# Reading a Binder Interface on an Antibiotic Biosynthesis Monooxygenase

Our target today is an antibiotic biosynthesis monooxygenase from Cytophagales, shown here as what may be one domain of the protein. Its partner is a 93-residue minibinder. Every structure and every binding effect in this talk is a computational inference; none is an experimental observation.

The target sequence: MSIQVFTVASLEAKEGKLEELKQILVGLAEKTRQEKGNIEYLIIEDPSKPHSLFSIEKWENEEAESKHWKTPHLKDTLAKAEGLLAGEPTMHINKGNLLF

The starting binder: EVISYDEEIVDDGPNSTARFTIASADATVTAVIANGVATLTLTDLDGNVVDTRTATREEDGEEVSFFRDVAMARMRALFMLQEYRERLERERQ

The two are predicted to dock like this:
């Protein structure tokens, strides 16, 4: 069985830019869920972190996750996010087999 | 504000390399990504190197992380340009 990939990314919006960032990330998620090998792509917010948005992602294998980063919709998202982010995104990536 | 972005990628599996240039009205960042290392150089309008940053992947030998490295380097370059612009604004006050 191929190694699955589980990613949590954290993004922080500039003051006044949260709703625009939400729309951009939701659009990214809609297209990403159509990618071969994407099992899950959630966009969530934590009310205790008012300018932060998070993605929770699951990929069938490393190849699928790698190909995601060269898609047109990812590149478009990077360009649209210019000026919306308060800092560099962070990512936590774990690879392994799902136990349950 | 970005006014240009140009990239060159050689997709060669674990030996993949990338170079990009991203420019604003105040400066240009050139990045080279190879062998798990991203090196970014900020150059002012007179051609002087103002800032250089290096990022290294923690996991050695991960062949499938290259395009993620390029995307993250692009974001790093954007923030280098924003930081430089903010520095110029402070120096003008």
């Amino acid at each position: 069985m191929s190694i699955q990939v589980f990613t949590v990314a954290s993004l922080e919006a500039k003051e006044g830019k949260l709703e625009e960032l939400k729309q951009i990330l939701v659009g990214l998620a809609e297209k990403t869920r159509q990618e071969k090998g994407n099992i899950e792509y959630l966009i969530i917010e934590d009310p205790s972190k008012p300018h932060s948005l998070f993605s929770i992602e699951k990929w069938e294998n490393e190849e699928a996750e790698s190909k995601h980063w060269k898609t047109p919709h990812l590149k478009d998202t990077l360009a649209k996010a210019e000026g919306l982010l308060a800092g560099e995104p962070t990512m936590h990536i774990n690879k392994g087999n799902l136990l349950f | 504000e970005v006014i240009s972005y140009d990239e060159e990628i050689v997709d060669d599996g674990p030996n993949s390399t990338a170079r990009f240039t991203i420019a604003s009205a105040d400066a240009t960042v050139t990045a080279v990504i190879a062998n798990g290392v991203a090196t970014l150089t900020l150059t002012d309008l007179d051609g002087n190197v103002v800032d250089t940053r290096t990022a290294t992947r923690e996991e050695d030998g991960e062949e499938v992380s290259f395009f993620r490295d390029v995307a993250m380097a692009r974001m790093r370059a954007l923030f280098m340009l924003q930081e430089y612009r903010e520095r110029l604004e402070r120096e003008r006050q």

## The site

The target offers a helix carrying Glu62, Glu65, Ser66, Trp69 and Lys70, a second helical stretch with Lys75, Leu78 and Ala79, a loop running from Glu82 to Pro89, and a strand with Met91, His92, Ile93 and Lys95. It is a mixed surface: greasy patches ringed by charges of both signs.

The starting binder lays one long helix, roughly residues 66 to 90, across this surface. The loop just before that helix and the binder's first residues add contacts at the edges. This design is our first baseline.

## The binder's first residues and its long helix

We begin near the binder's N-terminus with Val2Lys. This variant ranks lower than the baseline. Val2 packs against the target's Glu82, whereas Lys2 only brushes Ala79. The whole pose shifts, and the binder's Glu7 and Asp11 lose their salt bridges with target Lys75 and Lys70. Lysine's charge might have suited Glu82, but the model doesn't pair them. The baseline stays.

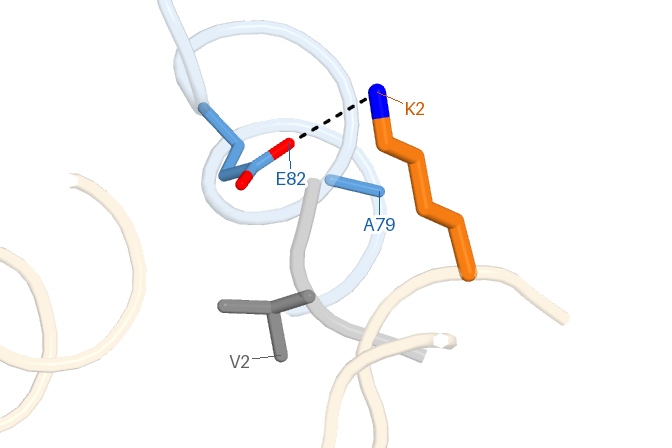
Close-up of Val2Lys, the old binder laid onto the new pose, with the old side chain gray, the new one orange, and target residues Ala79 and Glu82 blue. Throughout, dashed lines are the polar contacts of just the one model drawn; the text counts only contacts that most of the models share.

Next comes a group, Glu62Asp/Arg68Ser/Ala71Arg/Arg76His. The predicted effect is strongly negative, and the model can't settle on a reliable pose, so there are no new contacts to read. In the baseline, binder Arg68 pairs with target Glu65 and Arg76 with target Glu88, while Ala71 sits on Trp69 and binder Glu62 pairs with Lys95. Losing two arginines that face acids may hurt, though the group can't say which substitution matters. The baseline is unchanged.

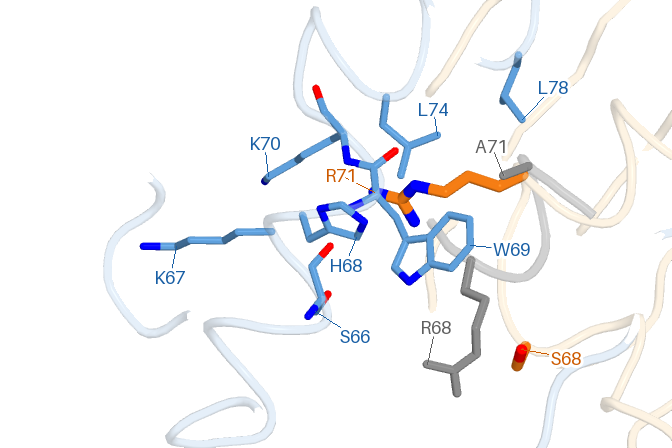
Close-up of Ala71Arg and Arg68Ser, the variant laid onto the earlier design's pose, with target residues including Ser66, Trp69 and Lys70.

Now a single substitution at the start of the helix, Phe67Asp. It ranks far lower, again without a trustworthy pose. Phe67 rests on target Trp69 and Lys70; aspartate could answer the lysine's charge, but it gives up the aromatic surface beside the tryptophan, a plausible cost here. We keep Phe67 for now.

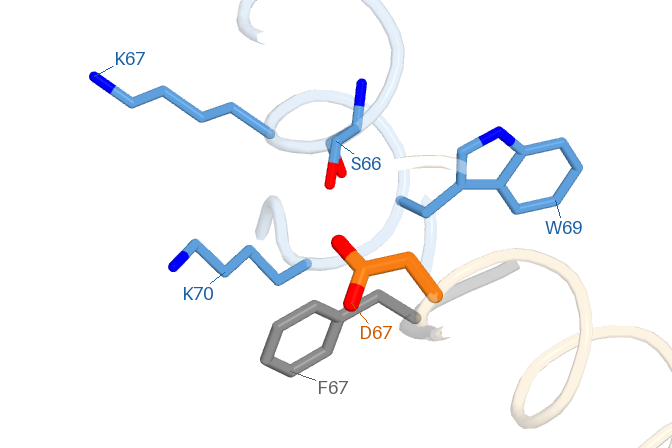
Close-up of Phe67Asp, the variant laid onto the earlier design's pose, with target residues Ser66, Lys67, Trp69 and Lys70.

Four substitutions arrive together in Val2Lys/Val64Gln/Arg68Met/Met72Ala. This variant also ranks far lower, with its placement left uncertain. The baseline's Arg68 pairs with Glu65 and lies over Trp69, Met91 and Ile93; Met72 covers Trp69 and Met91; Val64 gives a backbone hydrogen bond to Ser66. Methionine can't replace arginine's charge, and alanine offers less surface than methionine, so either could contribute. The baseline holds.

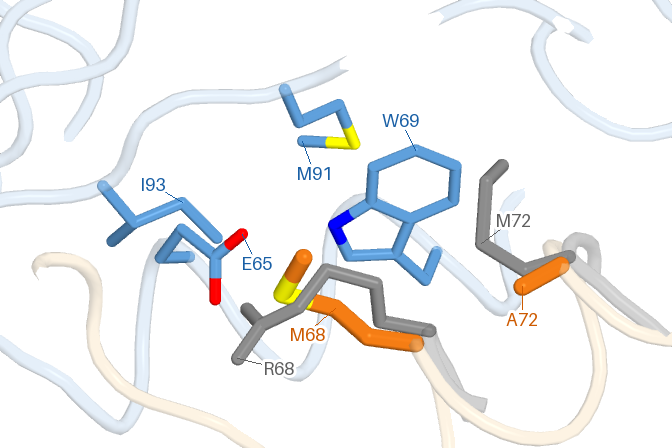
Close-up of Arg68Met and Met72Ala, the variant laid onto the earlier design's pose, with target residues Glu65, Trp69, Met91 and Ile93.

The next group is Val64Tyr/Ala71Phe/Met72Ile/Phe79His. The predicted effect is strongly negative, and no dependable contacts emerge. Ala71 is a small residue against Trp69, and Phe79 lies along the target's loop from Leu85 to Glu88. A bulky ring at 71 or a more polar one at 79 may fit poorly, but four changes at once leave the cause open. Nothing carries forward.

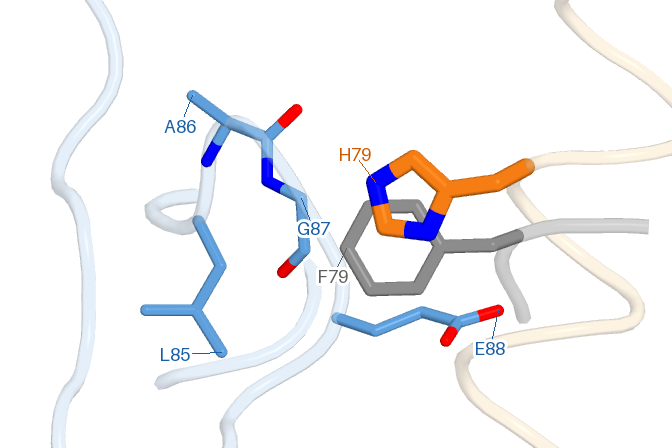
Close-up of Phe79His, with target residues Leu85, Ala86, Gly87 and Glu88.

## The two arginines of the helix

Let's take Arg68 on its own, with Arg68Tyr. The variant ranks lower. Tyr68 makes only light contact with Met91, His92 and Ile93, and the salt bridge to Glu65 is gone. The pose moves too, costing the binder's Glu7 and Asp11 their lysine partners. The likeliest reason is simple: tyrosine has no positive charge to offer Glu65. Arg68 remains in the baseline.

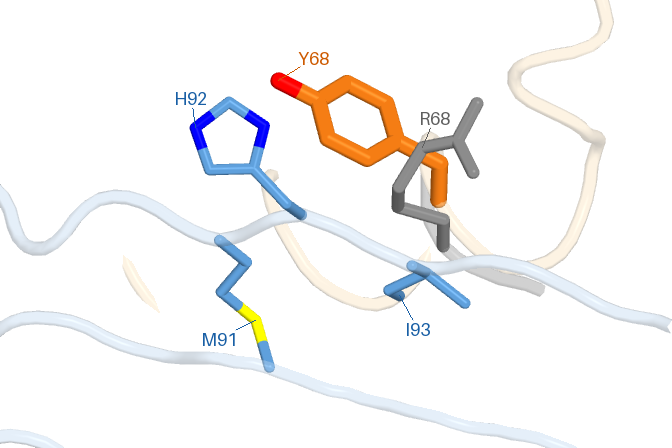
Close-up of Arg68Tyr, the old binder laid onto the new pose, with target residues Met91, His92 and Ile93.

Two turns along the helix, we try Arg76Asn. It ranks far lower, and the model loses confidence in where the binder sits. Arg76 packs against target Glu88 and forms a salt bridge with it. Asparagine is shorter and uncharged, so it can't make that pairing, which may be why the prediction suffers. Arg76 stays.

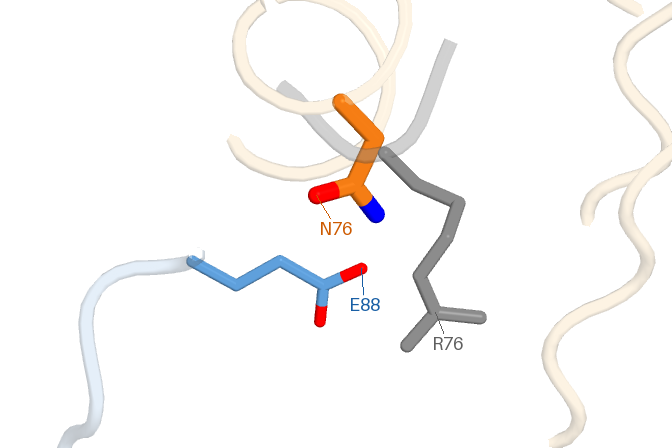
Close-up of Arg76Asn, with target residue Glu88.

## The helix's outer face and its middle

Asp69Phe changes a helix residue with no steady target contact. Here the predicted effect is positive. Phe69 doesn't touch the target either; the differences appear elsewhere. Binder Asp60 now hydrogen-bonds to His92 and to the backbone of Ile93, while Arg68 gives up its packing on Met91. The contacts don't show how residue 69 brings this about. Phe69 joins the new baseline.

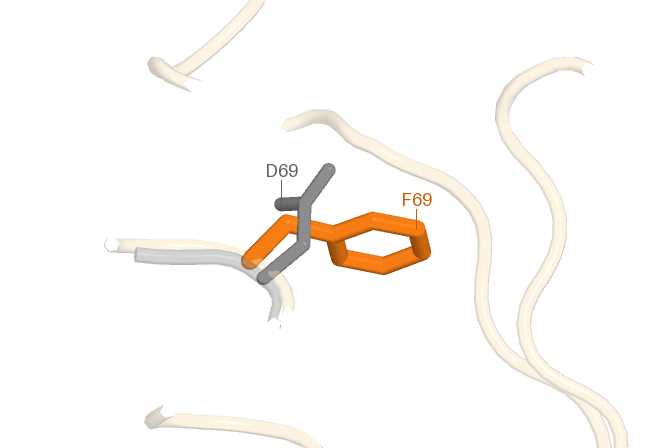
Close-up of Asp69Phe, where no target residue is close enough to be drawn.

On that baseline we place Ala71Gly/Arg74Tyr/Glu86Asp. This variant ranks higher. Gly71 keeps only a light touch on Trp69. Arg74 merely grazes Ala79, but Tyr74 packs on Lys75 and Leu78 and its side chain hydrogen-bonds to the backbone of Lys75. Asp86 gains a salt bridge with Lys14, where Glu86 had no steady partner. Some contacts fade, including Asp11 with Lys70. The new contacts at 74 and 86 may help, but the three substitutions aren't separated. All three enter the baseline.

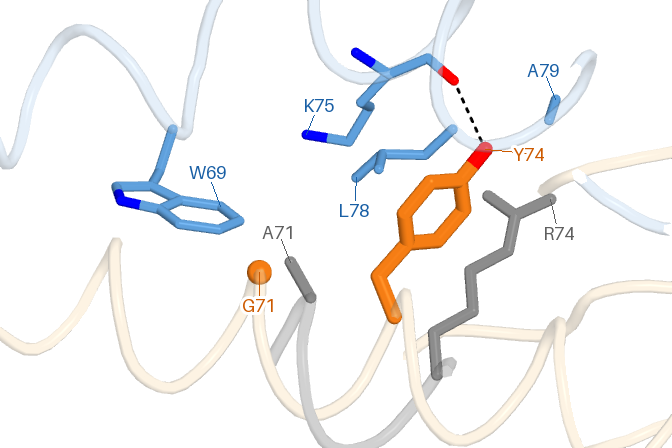
Close-up of Arg74Tyr and Ala71Gly, with target residues Trp69, Lys75, Leu78 and Ala79.

Asp11Glu is a gentle substitution, acid for acid, in a binder loop. The predicted effect is neutral: the variant ranks about level with the baseline. Asp11 has no steady contact at this stage, and Glu11 makes only a faint one with Lys70. Opposite charges suit each other, but so slight a contact probably adds little. The baseline keeps Asp11.

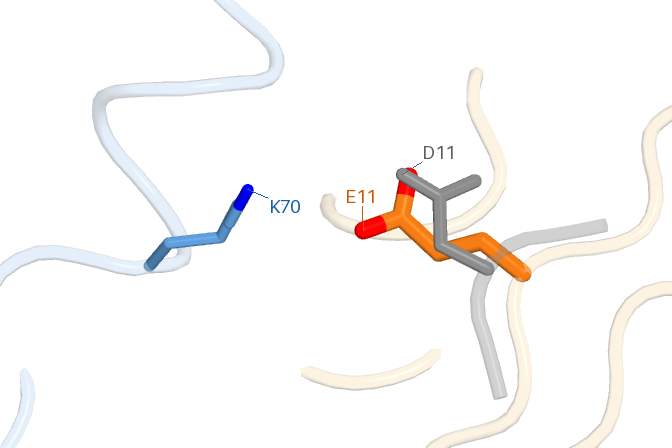
Close-up of Asp11Glu, with target residue Lys70.

Further down the helix, Phe79Arg puts a positive charge near target Glu88. The variant ranks lower. Arg79 still packs on Gly87 and Glu88, as Phe79 does, but no salt bridge appears. The losses lie at the other end of the interface, where binder Glu59, Asp60 and Glu63 drop contacts with Ile93, His92 and Lys95. The local contacts don't explain the result. Phe79 stays.

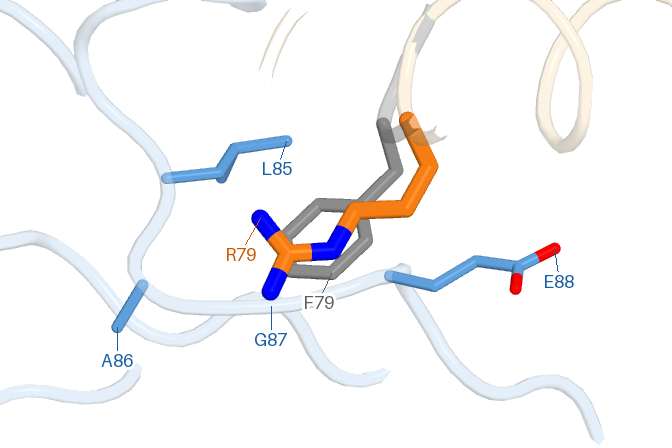
Close-up of Phe79Arg, with target residues Leu85, Ala86, Gly87 and Glu88.

## The start of the helix, revisited

Phe67Asp returns in company, as Asp11Glu/Ser24Gly/Asp26Val/Phe67Asp. This time the variant ranks higher. Phe67 packs only on Lys70 in this baseline; Asp67 forms a salt bridge with Lys70 and hydrogen-bonds to Ser66. Residues 24 and 26 touch nothing on the target before or after, and Glu11 again barely reaches Lys70. Asp67's charge suits the lysine, yet the same substitution fared badly in the starting design, so its context seems to matter. The group doesn't assign credit. All four substitutions are carried forward.

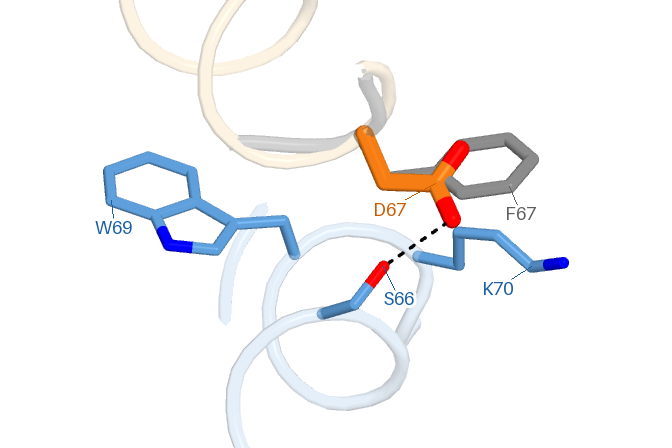
Close-up of Phe67Asp, with target residues Ser66, Trp69 and Lys70.

## Both ends of the contact surface

From this baseline, Glu1Val/Val2Leu/Tyr74Ile touches the N-terminus and the helix together. The predicted effect is negative. Glu1's backbone hydrogen bond to target Glu82 disappears, although Leu2 packs better than Val2 did, on Ala79 and Glu82. Ile74 keeps Leu78 but loses Lys75. Isoleucine can't hydrogen-bond through its side chain as tyrosine can, which is one possible reason among three changes. The baseline stands.

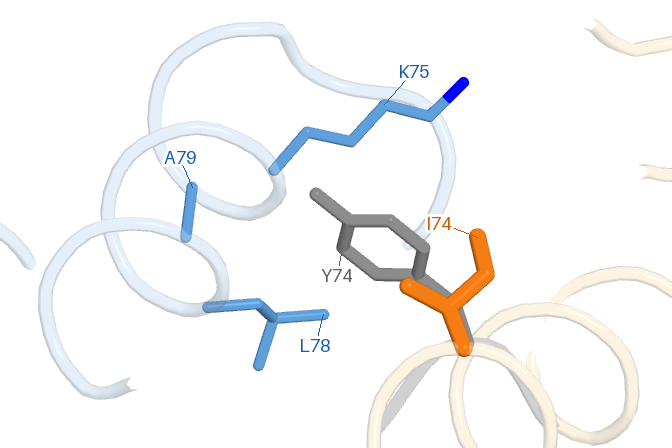
Close-up of Tyr74Ile, with target residues Lys75, Leu78 and Ala79.

Gly71Leu tests size at one position. It ranks far lower, even though Leu71 packs on Trp69 and Leu74 where Gly71 barely touches. Meanwhile, binder Glu59 loses Ile93, and Asp60 loses both His92 and the Ile93 backbone. A larger side chain may crowd this spot and disturb its surroundings. Gly71 is retained.

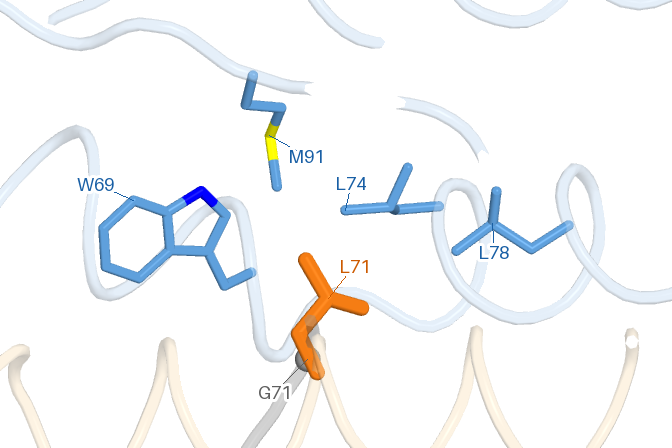
Close-up of Gly71Leu, with target residues Trp69, Leu74, Leu78 and Met91.

Now four positions at once: Tyr5Leu/Glu62Gln/Met72Gln/Met75Gln. The variant ranks about equal to the baseline. Leu5 loses Tyr5's contacts with Lys75, while Gln62 gains a side-chain hydrogen bond to the Ile93 backbone. Gln72 still covers Trp69 and Met91; Gln75 keeps Leu78 and Pro89 but leaves Trp69 and Met91. Gains and losses may simply offset each other. None of the four is adopted.

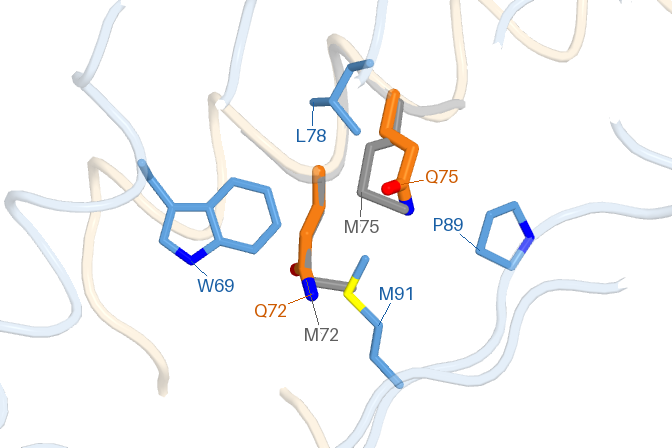
Close-up of Met75Gln and Met72Gln, with target residues Trp69, Leu78, Pro89 and Met91.

Glu1Ser/Ser65Pro/Asp67Phe/Gly71Ala puts phenylalanine back at 67 and alanine back at 71. The predicted effect is strongly negative. Ser1 keeps the backbone hydrogen bond to Glu82, and Ala71 packs on Trp69. But Phe67 retains only its packing on Lys70, and Pro65 loses target Glu62. Phenylalanine can't pair with the lysine's charge, a possible contributor within a mixed group. The baseline is untouched.

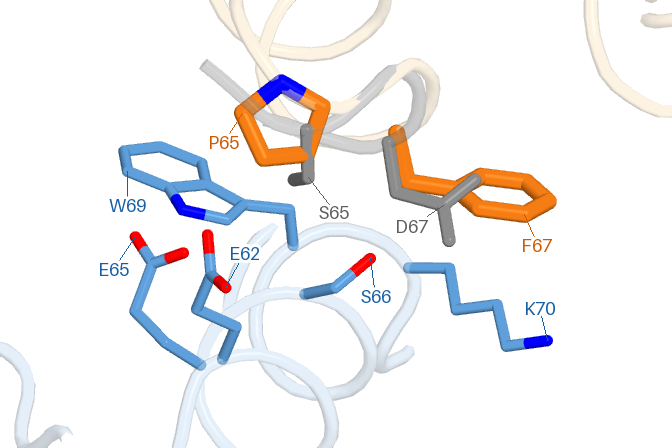
Close-up of Asp67Phe and Ser65Pro, with target residues Glu62, Glu65, Ser66, Trp69 and Lys70.

Another group follows, Glu59Ala/Gly71Ala/Tyr74Leu/Asp86Glu. It ranks far lower. Ala59 no longer reaches Ile93, and Leu74 holds Leu78 but not Lys75. Glu86 keeps the salt bridge with Lys14, so that contact doesn't account for the drop. Leucine's lack of a polar group at 74 may contribute, though the causes can't be separated. No change is kept.

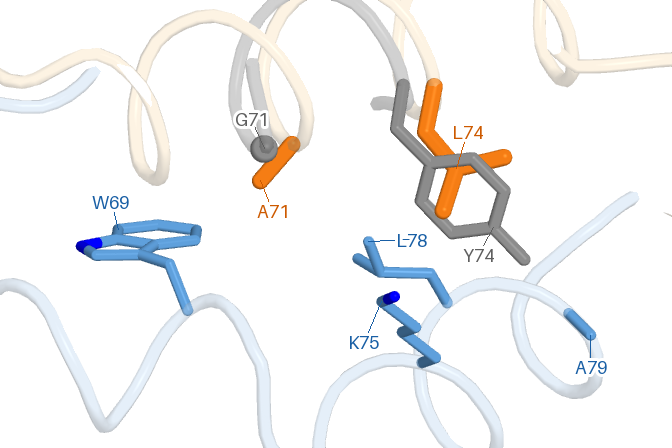
Close-up of Tyr74Leu and Gly71Ala, with target residues Trp69, Lys75, Leu78 and Ala79.

We return to Arg68Tyr, now on a different baseline. The variant ranks lower here as well. Tyr68 still packs on Trp69 and Ile93, so much of the local surface survives; what goes is the salt bridge with Glu65. Tyr5, Glu59 and Asp60 also lose contacts. The missing positive charge is again the natural suspect. Arg68 stays.

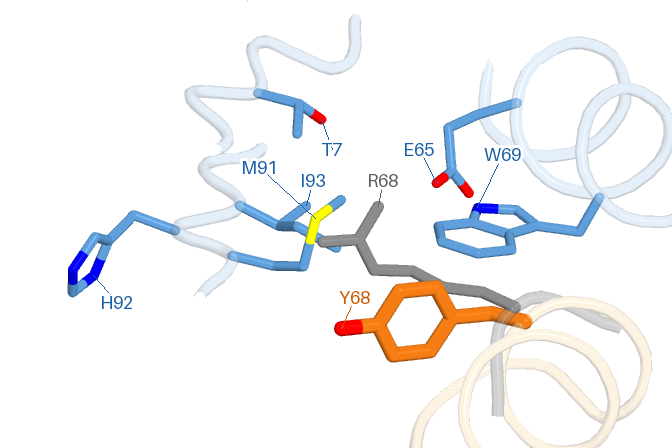
Close-up of Arg68Tyr, with target residues Thr7, Glu65, Trp69, Met91, His92 and Ile93.

## The complete interface

The overall best is the variant that brought in Asp11Glu/Ser24Gly/Asp26Val/Phe67Asp, on top of Asp69Phe and Ala71Gly/Arg74Tyr/Glu86Asp. It ranks far higher than the starting design, and its predicted pose is confident.

The final binder: EVISYDEEIVEDGPNSTARFTIAGAVATVTAVIANGVATLTLTDLDGNVVDTRTATREEDGEEVSFDRFVGMAYMRALFMLQEYRDRLERERQ

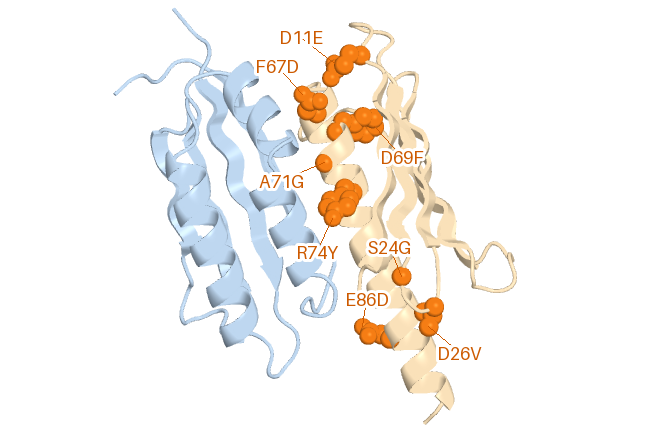
The whole final complex, target pale blue and binder pale orange, with the side chains that differ from the start as orange spheres.

## What this target wants from a binder

The predictions favor a helix with positive charge at two points. Position 68 wants arginine, which can pair with Glu65 while lying over Trp69; tyrosine ranks lower in both baselines tested. Position 76 also wants arginine, facing Glu88, and uncharged asparagine does much worse.

Between them, position 71 favors a small residue. Leucine alone is strongly unfavorable, despite packing on Trp69. Glycine arrives in a successful group, but whether it beats alanine is unresolved. At 74, tyrosine can serve both Lys75 and Leu78; the purely greasy replacements appear only in groups that rank lower. Phenylalanine is the better-supported choice at 79, since arginine there ranks lower.

Acids suit the lysines, with caveats. Aspartate at 67 can pair with Lys70, but its predicted value depends on the rest of the design. At 86, either acid can reach Lys14 in the later designs. At 72 and 75, glutamines are tolerated within one mixed group, so methionine isn't proven essential. Near the N-terminus, lysine at position 2 is best avoided, even with Glu82 nearby.

Two broader cautions remain. Phenylalanine at 69 helps without touching the target, so contacts alone don't tell the whole story. And more packing at one residue isn't always a gain: position 71 shows that a new local contact can come with losses across the interface.